# Interface edits in a nanobody against a DUF1877 protein

The target was a DUF1877 domain-containing protein from *Corynebacterium glaucum*: MPTTESSSAHWALPTTNNVMDIPFYISMPAADYPDFLATDGESRFEITTEALEEENLPVEDIDKMHFVTEELLAKILDADTAHAIIYGTLTLEDPGYDEIFANSPEDAARLAAILNNINHDEIEDSLAIYDLTDIYNDARDRGDAIITVWG

The starting binder was a nanobody, numbered sequentially along its chain: EVQLLESGGGLVQPGGSLRLSCAASGFTISDHSMSWVRQAPGKGPEWVSGIRKRSGYTYYARSVEGRFTISRDNSKNTLYLQMNSLRAEDTAVYYCAKKSYERIGRHILRFYHRGQGTLVTVSS

Co-folded model of the target and the binder:
């Protein structure tokens, strides 16, 4: 039995014993994005918590692959694009809360196109690049922004 | 409400085959990465296999690679695990799993929804 298993139809599968924060990618409707940018840190924390826990917005992660994947993307693209894919093009600094990163709907669609053009025959196998491509394509197909939280 | 219903388990001799099914409701399985996890008697859960959303890329634990195949049928909202060349050590309750999150303070826990499981017994 996992030591962190919930008593109701859930397991908390051990990912690691380390305390490394990893990124979680939230797909947010374009209609909600301007208000999300304009509000305060407490409200952003509440909105992102609701997305995570109520599953009212799509959420994905790439586990602890973010460092290796950003390094790979920087080599095949460039450092700024890699950072935009893993983190975001915009940083929202909220005093008393962790930073939140964002890609506007336009930036998410642009980054999806870049990810789709990667020639996988010329790189080492990376499951996280396939995951990121799915995340960004789904956002592009819906016209969504991507909000990235670390935890 | 997310529900997962595993079936297809049973008693099989070593070297035999079984196909497990997981009927999903309350969500569309192609929108999520899905996994099979097994738990042998008296042991902790062991991840077996996964399939990526959208792309459908599949991956496997080393102990089952080459013998097990994960797949899905999106029109039936159903996940499958084809198990070939079964061994005694494959004896376990098999669960299909969907990833979920919970935030506690600034930490985000990742955990999996599962069904009741289906028992596979490999014995001569």
């Amino acid at each position: 039995m996992p030591t962190t298993e919930s008593s109701s139809a859930h397991w908390a599968l051990p990912t690691t014993n380390n305390v490394m924060d990893i990124p979680f990618y939230i797909s947010m409707p374009a209609a909600d994005y301007p208000d999300f940018l304009a509000t305060d840190g407490e409200s952003r924390f509440e909105i992102t918590t609701e997305a995570l826990e109520e599953e009212n917005l799509p959420v994905e992660d790439i586990d602890k692959m973010h460092f290796v994947t950003e390094e790979l993307l920087a080599k095949i693209l460039d450092a700024d694009t890699a950072h935009a894919i893993i983190y975001g093009t915009l940083t929202l600094e909220d005093p008393g809360y962790d930073e939140i990163f964002a890609n506007s709907p336009e930036d998410a669609a642009r980054l999806a196109a870049i990810l789709n053009n990667i020639n996988h025959d010329e790189i080492e196998d990376s499951l996280a690049i396939y995951d990121l491509t799915d995340i960004y394509n789904d956002a592009r197909d819906r016209g969504d922004a991507i909000i990235t939280v670390w935890g | 409400e997310v529900q997962l219903l595993e079936s297809g388990g049973g008693l099989v001799q070593p070297g035999g085959s079984l196909r497990l099914s997981c009927a999903a409701s309350g969500f569309t399985i192609s929108d999520h990465s899905m996994s099979w996890v097994r738990q042998a008697p008296g042991k902790g859960p062991e991840w077996v296999s996964g399939i990526r959303k959208r792309s459908g890329y599949t991956y496997y634990a080393r102990s089952v690679e080459g013998r097990f195949t994960i797949s899905r049928d999106n029109s039936k909202n159903t996940l499958y695990l084809q198990m070939n060349s079964l061994r005694a050590e494959d004896t376990a309750v098999y669960y299909c799993a969907k990833k979920s999150y919970e935030r506690i303070g600034r930490h985000i826990l990742r955990f999996y929804h599962r069904g009741q499981g289906t028992l596979v017994t490999v014995s001569s």

The site was largely acidic. The binder's CDR2 faced a target helix bearing D131, D134, D138 and D141, while CDR3 covered a hydrophobic patch at target F24 and L52, bordered by E60, D61 and D63. The end of CDR3 and the framework lay against the target strand containing W11.

All structures and binding outcomes described here were computed, not measured. Each variant was built on the running best, and its edits were carried forward only if predicted binding improved.

## K53Y

In CDR2, K53 lay against target E60 and formed salt bridges with E60 and D138. K53Y rendered the binder more potent in the prediction and was carried forward. The tyrosine rested on both acids, and binder R52 gained a salt bridge to target D134. Packing apparently mattered more than charge here, despite the acidic surroundings.

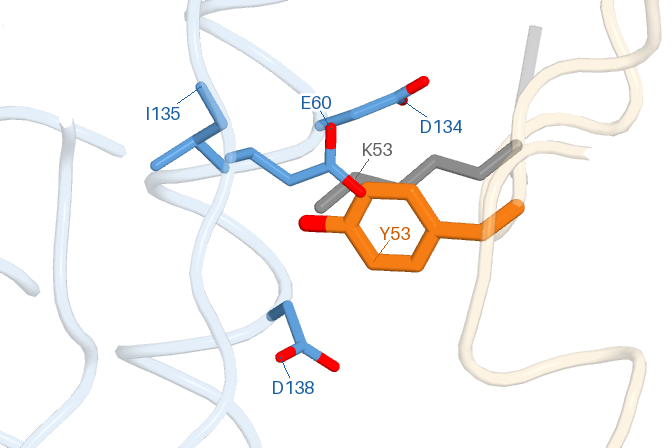
K53Y is shown with the old side chain in gray, the new one in orange, and target E60, D134, I135 and D138 in blue. Dashes in these pictures mark polar contacts in a single prediction; the text goes by what most predictions agree on, which may be fewer bonds.

## H107G, I108F and R110F

In CDR3, H107 grazed target N18, D21 and G151, I108 sat against target F24, L52 and G151, and R110 paired with target D61 and D63. Given these edits, the model expected greatly diminished binding. No reliable pose emerged, so new contacts could not be read. Lost charge pairing, crowding by the rings and a looser loop were all possible causes.

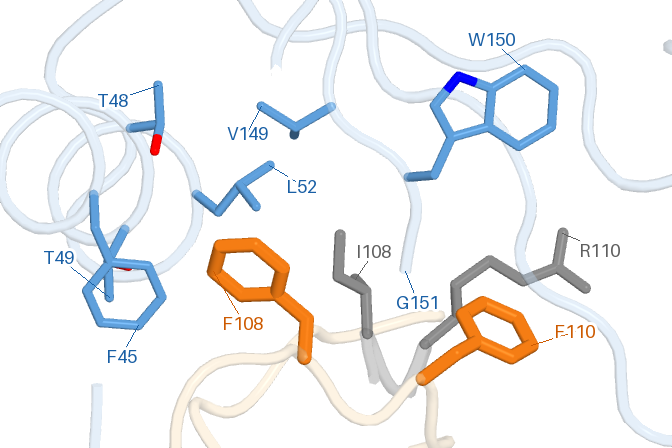
R110F and I108F are shown with target F45, T49, L52 and W150.

## R54Y and E102K

R54 in CDR2 touched target N137 and paired with D141, but lay near the positive R140. E102 in CDR3 also faced a like charge, target E53. The predicted effect was favorable, and both edits were kept. Y54 lay along target D134, N137, D138 and D141, hydrogen bonding to D141, while K102 only brushed E53. Broader packing and relief of either repulsion could each have helped.

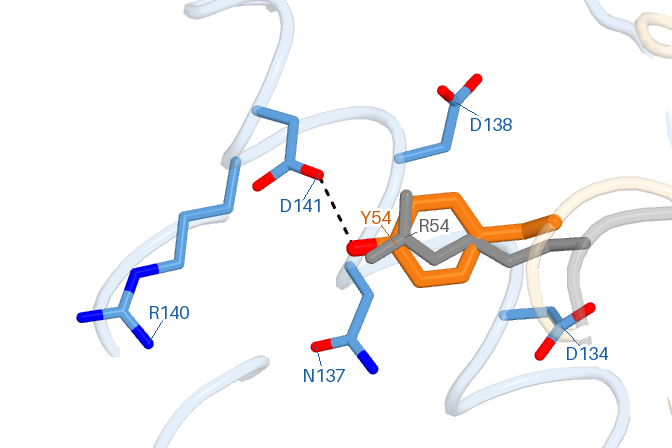
R54Y is shown with target D134, N137, D138, R140 and D141.

## H32F

H32 in CDR1 made only marginal contact with target E55. H32F seemed to leave predicted affinity about intact and was not retained. The ring settled against E55, but the pose shifted. Binder R106 gained a salt bridge to target D21, while Y95 left target W11 and backbone hydrogen bonds to target S8 and L13 disappeared. Gains and losses may have cancelled.

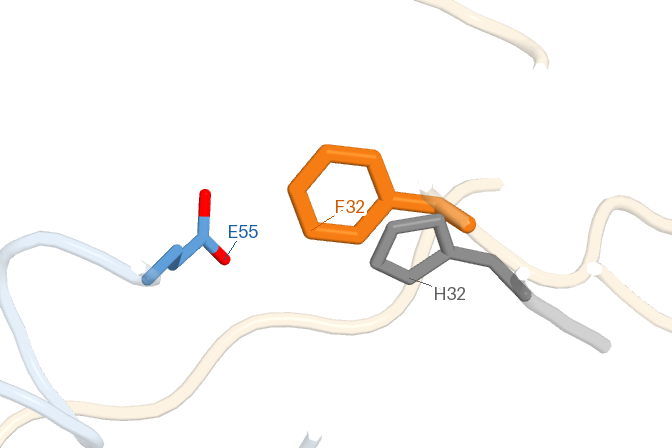
H32F is shown with target E55.

## Y54R, K102E and G105R

Binder Y54 covered the acidic helix, whereas K102 and G105 in CDR3 scarcely reached target E53 and F45, respectively. The edits were predicted to render the binder less potent. R54 paired with target D141 but covered less of the helix, and both CDR3 positions remained peripheral. This pointed toward the loss of tyrosine without isolating it.

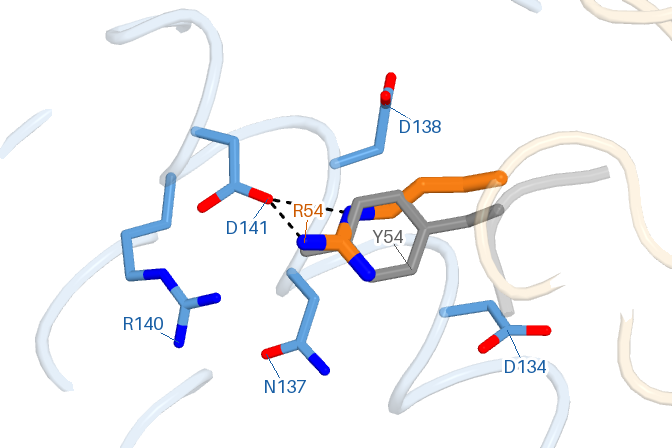
Y54R is shown with target D134, N137, D138, R140 and D141.

## Y54M

This edit replaced only binder Y54, which spanned the target helix from D134 to D141. Given methionine, the model expected diminished binding. M54 touched target D138 and R142 but made neither of the tyrosine's hydrogen bonds, and binder R110 lost its hold on target L13. A flexible chain seemed a poor substitute for a flat ring with a polar tip.

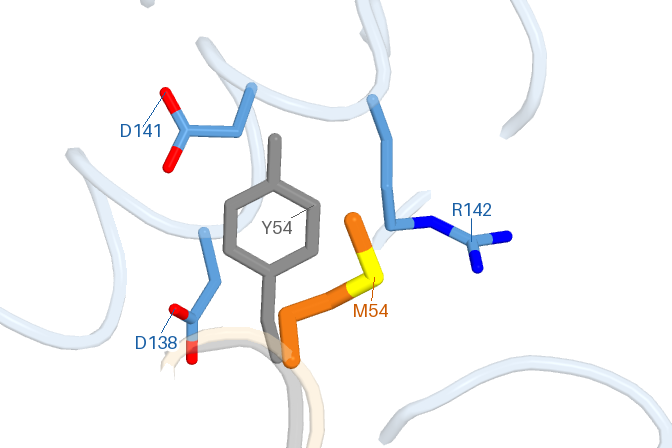
Y54M is shown with target D138, D141 and R142, with the old binder laid onto the new pose.

## R52D and R110Y

R52 in CDR2 lay against target Y130, D131 and D134, pairing with D131. R110 in CDR3 bridged target D61 and D63 and made a backbone hydrogen bond with L13. The computed effect was unfavorable. D52 sat near the like charges of target E60, D134 and D138, and Y110 offered a hydrogen bond to D63 in place of the salt bridges. Either edit could have weakened the charge match.

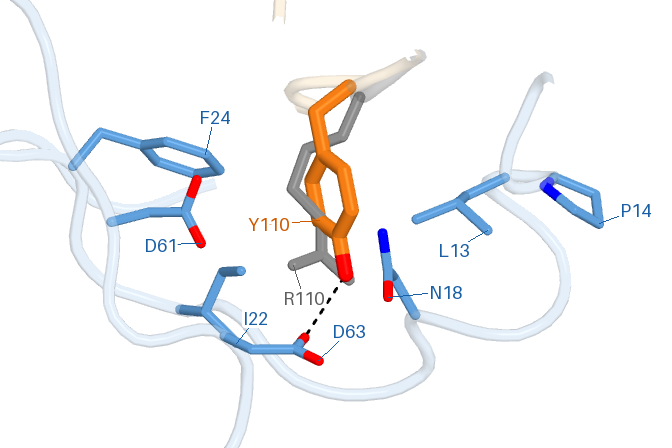
R110Y is shown with target L13, I22, F24, D61 and D63.

## D31W, Y53L and S100G

D31 in CDR1 formed a salt bridge with target R142, Y53 in CDR2 leaned on target D138, and S100 in CDR3 hydrogen bonded to target E55. Together the edits seemed to enhance predicted affinity, and all three entered the running best.

W31 lay against target P58 and R142, and L53 fitted among target E60, D134 and I135. G100 hardly touched E55, but binder H113 took up a hydrogen bond to it. New nonpolar packing plausibly outweighed the lost polar contacts, although no single edit could be credited.

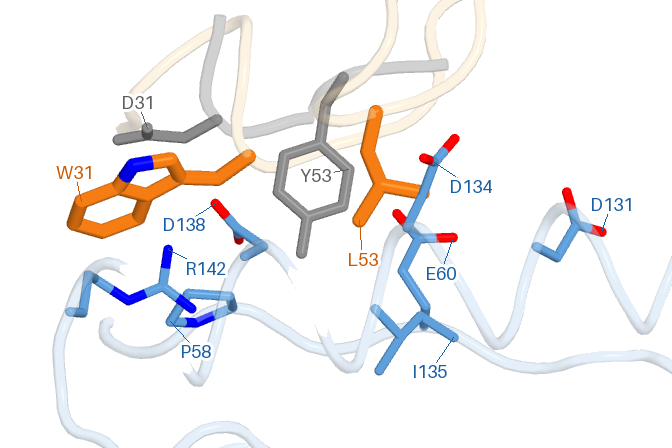
Y53L and D31W are shown with target P58, E60, D134, I135 and R142.

## S33G and R103Y

S33 in CDR1 bonded through its backbone to target E60. R103 in CDR3 hydrogen bonded to target T48, T49 and the backbone of F45. The pair rendered the binder less potent in the model. G33 preserved the backbone bond, whereas Y103 rested on target T49 and L52 without the arginine's side-chain hydrogen bonds. Their loss was the likelier cause, though glycine may also have loosened CDR1.

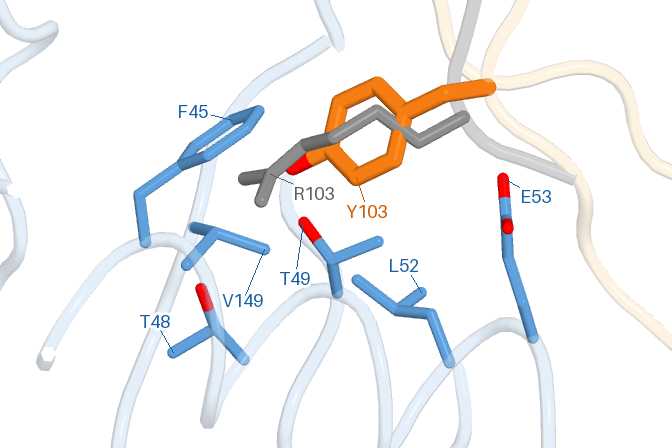
R103Y is shown with target F45, T48, T49, L52 and E53.

## L53K, Y54R and L109W

In CDR2, L53 contacted target E60, D134 and I135, and Y54 hydrogen bonded to target R140 and D141. L109 in CDR3 just reached target T15. Given these edits, the expected binding was much diminished. K53 and R54 formed salt bridges with target D138 and D141, but R54 approached R140, and W109 found no stable partner. Binder Y59 also left target L127. Added charge pairs apparently could not replace a close fit.

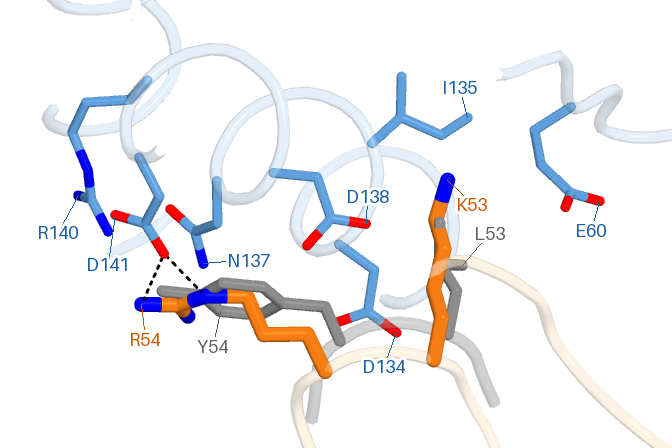
Y54R and L53K are shown with target D134, I135, D138, R140 and D141.

## S55D

S55 in CDR2 hydrogen bonded to target D134. The predicted effect of aspartate was strongly unfavorable. It placed a negative charge beside D134, and binder R52, L53 and Y59 lost their packing against target D131, I135 and L127, respectively. Repulsion at this one position probably unseated much of the loop.

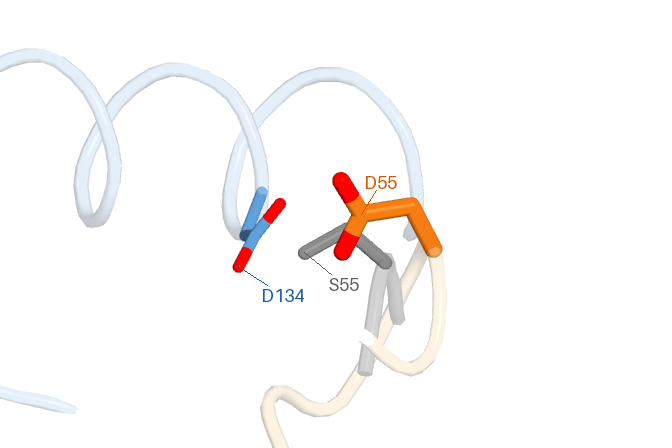
S55D is shown with target D134.

## Y59H, I108V and H113Q

Y59 in CDR2 rested on target L127. In CDR3, I108 met target F24, L52 and G151, and H113 hydrogen bonded to target E55. The edits seemed to diminish modelled affinity. H59 made no lasting contact, Q113 moved from E55 to target H10, and V108 kept the isoleucine's partners. The losses at 59 and 113 offered the readier explanation, though valine may have filled the patch less well.

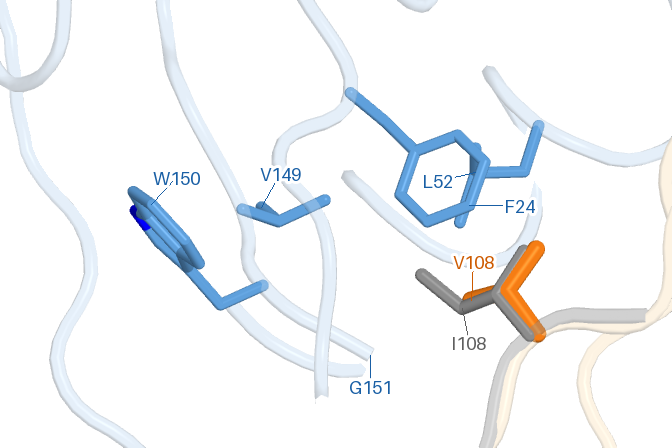
I108V is shown with target F24, L52, V149, W150 and G151.

## R52S and Y54F

Binder R52 lay along target Y130 and D131 and paired with D134, while Y54 hydrogen bonded to target R140 and D141. These CDR2 edits were predicted to render the binder far less potent. S52 managed only a hydrogen bond to D134, and F54 touched only target N137 and D138. Both the arginine's reach and charge and the tyrosine's hydroxyl may have mattered.

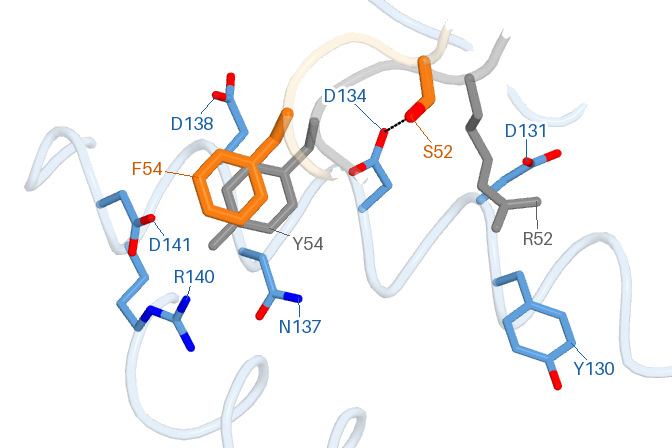
Y54F and R52S are shown with target Y130, D131, D134, D138 and D141.

## Y54H and Y101I

Binder Y54 lay on the acidic helix, and Y101 in CDR3 nestled among target F24, L52 and V59 while hydrogen bonding to D61. Given both edits, the model expected sharply diminished binding. H54 retained much of the helix contact and bonded to target D138 and D141, but I101 lost V59 and D61. This suggested that position 101 benefited from tyrosine's length and hydroxyl, although the histidine could have shared the cost.

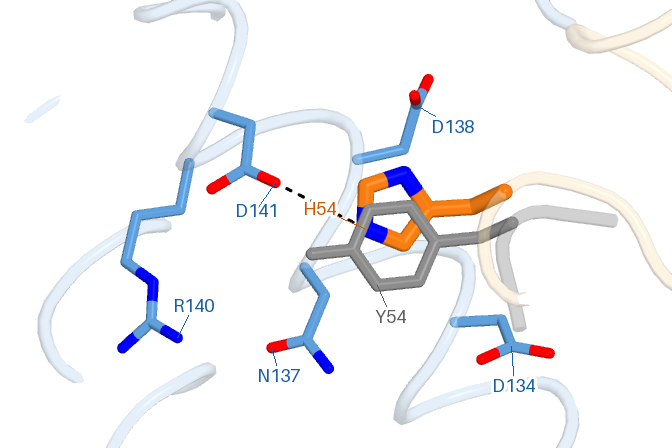
Y54H is shown with target D134, N137, D138, R140 and D141.

## R103I and Y112D

In CDR3, R103 hydrogen bonded to target F45, T48 and T49, while Y112 covered target W11 and L13 and paired with the W11 backbone. The computed effect was highly unfavorable. I103 packed against the target without side-chain hydrogen bonds, and D112 lost the backbone pairing and merely skimmed target H10 and W11. A short, charged side chain probably suited this nonpolar surface poorly, adding to any cost at 103.

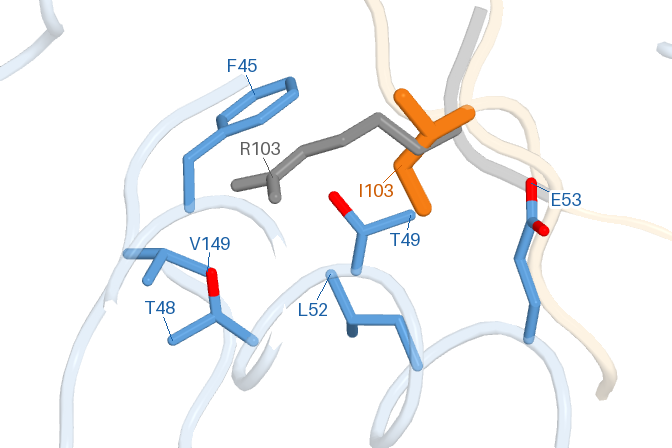
R103I is shown with target F45, T48, T49, L52 and E53.

## K99R, R103A and F111Y

In CDR3, K99 bridged target E60 and D61, R103 held target F45, T48 and T49, and F111 leaned on target H10. The edits seemed to diminish predicted affinity greatly. R99 and Y111 kept their predecessors' partners, whereas A103 retained only contact with T49 and a backbone bond to target E53. Truncation of R103 was therefore the most plausible cause, though it was not tested alone.

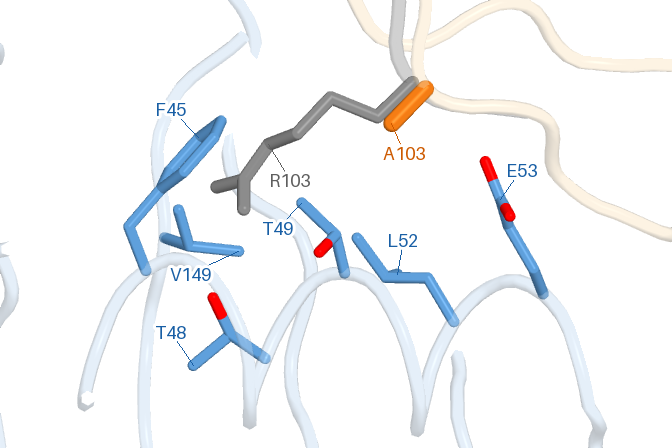
R103A is shown with target F45, T48, T49, L52 and E53.

## S33N, Y54A and Y112M

S33 in CDR1 bonded to target E60, Y54 in CDR2 covered the acidic helix, and Y112 in CDR3 lay on target W11 and L13. The edits rendered the binder less potent in the prediction. N33 still bonded to E60, and M112 preserved both packing and backbone pairing. A54, however, reached only target D138, and binder L53 slipped off target E60 and D134, so the loss probably arose in CDR2.

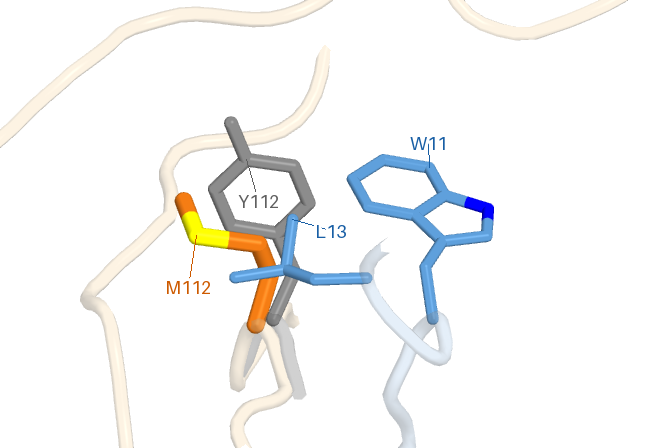
Y112M is shown with target W11 and L13.

## R52N, G100L and Y112R

R52 in CDR2 paired with target D134. In CDR3, G100 lay at the edge of target E55, and Y112 covered target W11 and L13. Given these edits, the model expected far weaker binding. The binder could not be placed with confidence, leaving no contacts to explain the result. A lost salt bridge, bulk at 100 and charge beside W11 were each candidates.

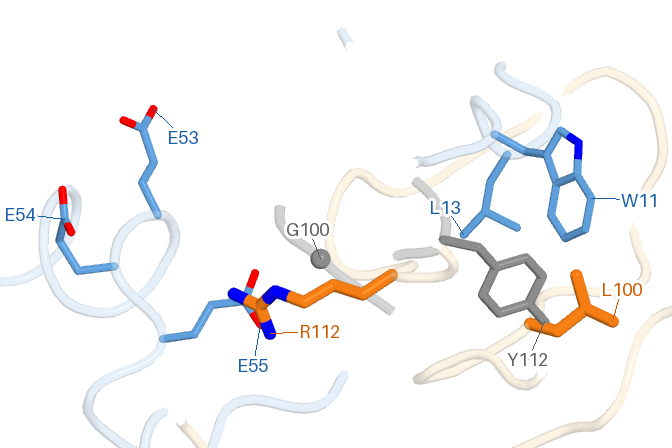
Y112R and G100L are shown with target W11, L13 and E55, with the variant laid onto the earlier design's pose.

## The resulting design and the target's preferences

The best design overall was the variant that added D31W, Y53L and S100G. It differed from the start by D31W, K53L, R54Y, S100G and E102K, and was predicted to bind far better, with a confidently modelled interface.

Its sequence was: EVQLLESGGGLVQPGGSLRLSCAASGFTISWHSMSWVRQAPGKGPEWVSGIRLYSGYTYYARSVEGRFTISRDNSKNTLYLQMNSLRAEDTAVYYCAKKGYKRIGRHILRFYHRGQGTLVTVSS

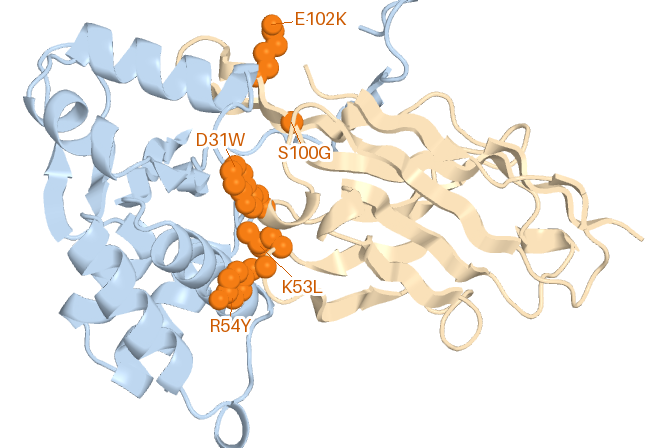
The whole final complex is shown with the target in pale blue, the binder in pale orange, and side chains that differ from the start as orange spheres.

Along the acidic helix, the predictions favored a binder with arginine at 52, an uncharged packing residue such as leucine or tyrosine at 53, tyrosine at 54 and serine at 55. Single edits supported the preferences at 53, 54 and 55. The other preferences, including tryptophan at 31 against target P58 and R142, were inferred from combined edits.

In CDR3, the predictions favored Y101 and I108 on the hydrophobic patch, R103 hydrogen bonding around target T48 and T49, and positive side chains at 99 and 110 facing target E60, D61 and D63. Position 112 appeared to need a large, uncharged residue against target W11 and L13. The unedited framework residues V37, P45, Y95 and R114 completed the packing around W11.

The predictions disfavored acids at binder positions 52 and 55, charge at 112, and replacements that gave up the hydrogen bonds of Y54, Y101 or R103. Nor did they reward positive charge everywhere on this acidic target: at 53 and 54, designs with neutral, well-packed side chains were favored over those that formed salt bridges.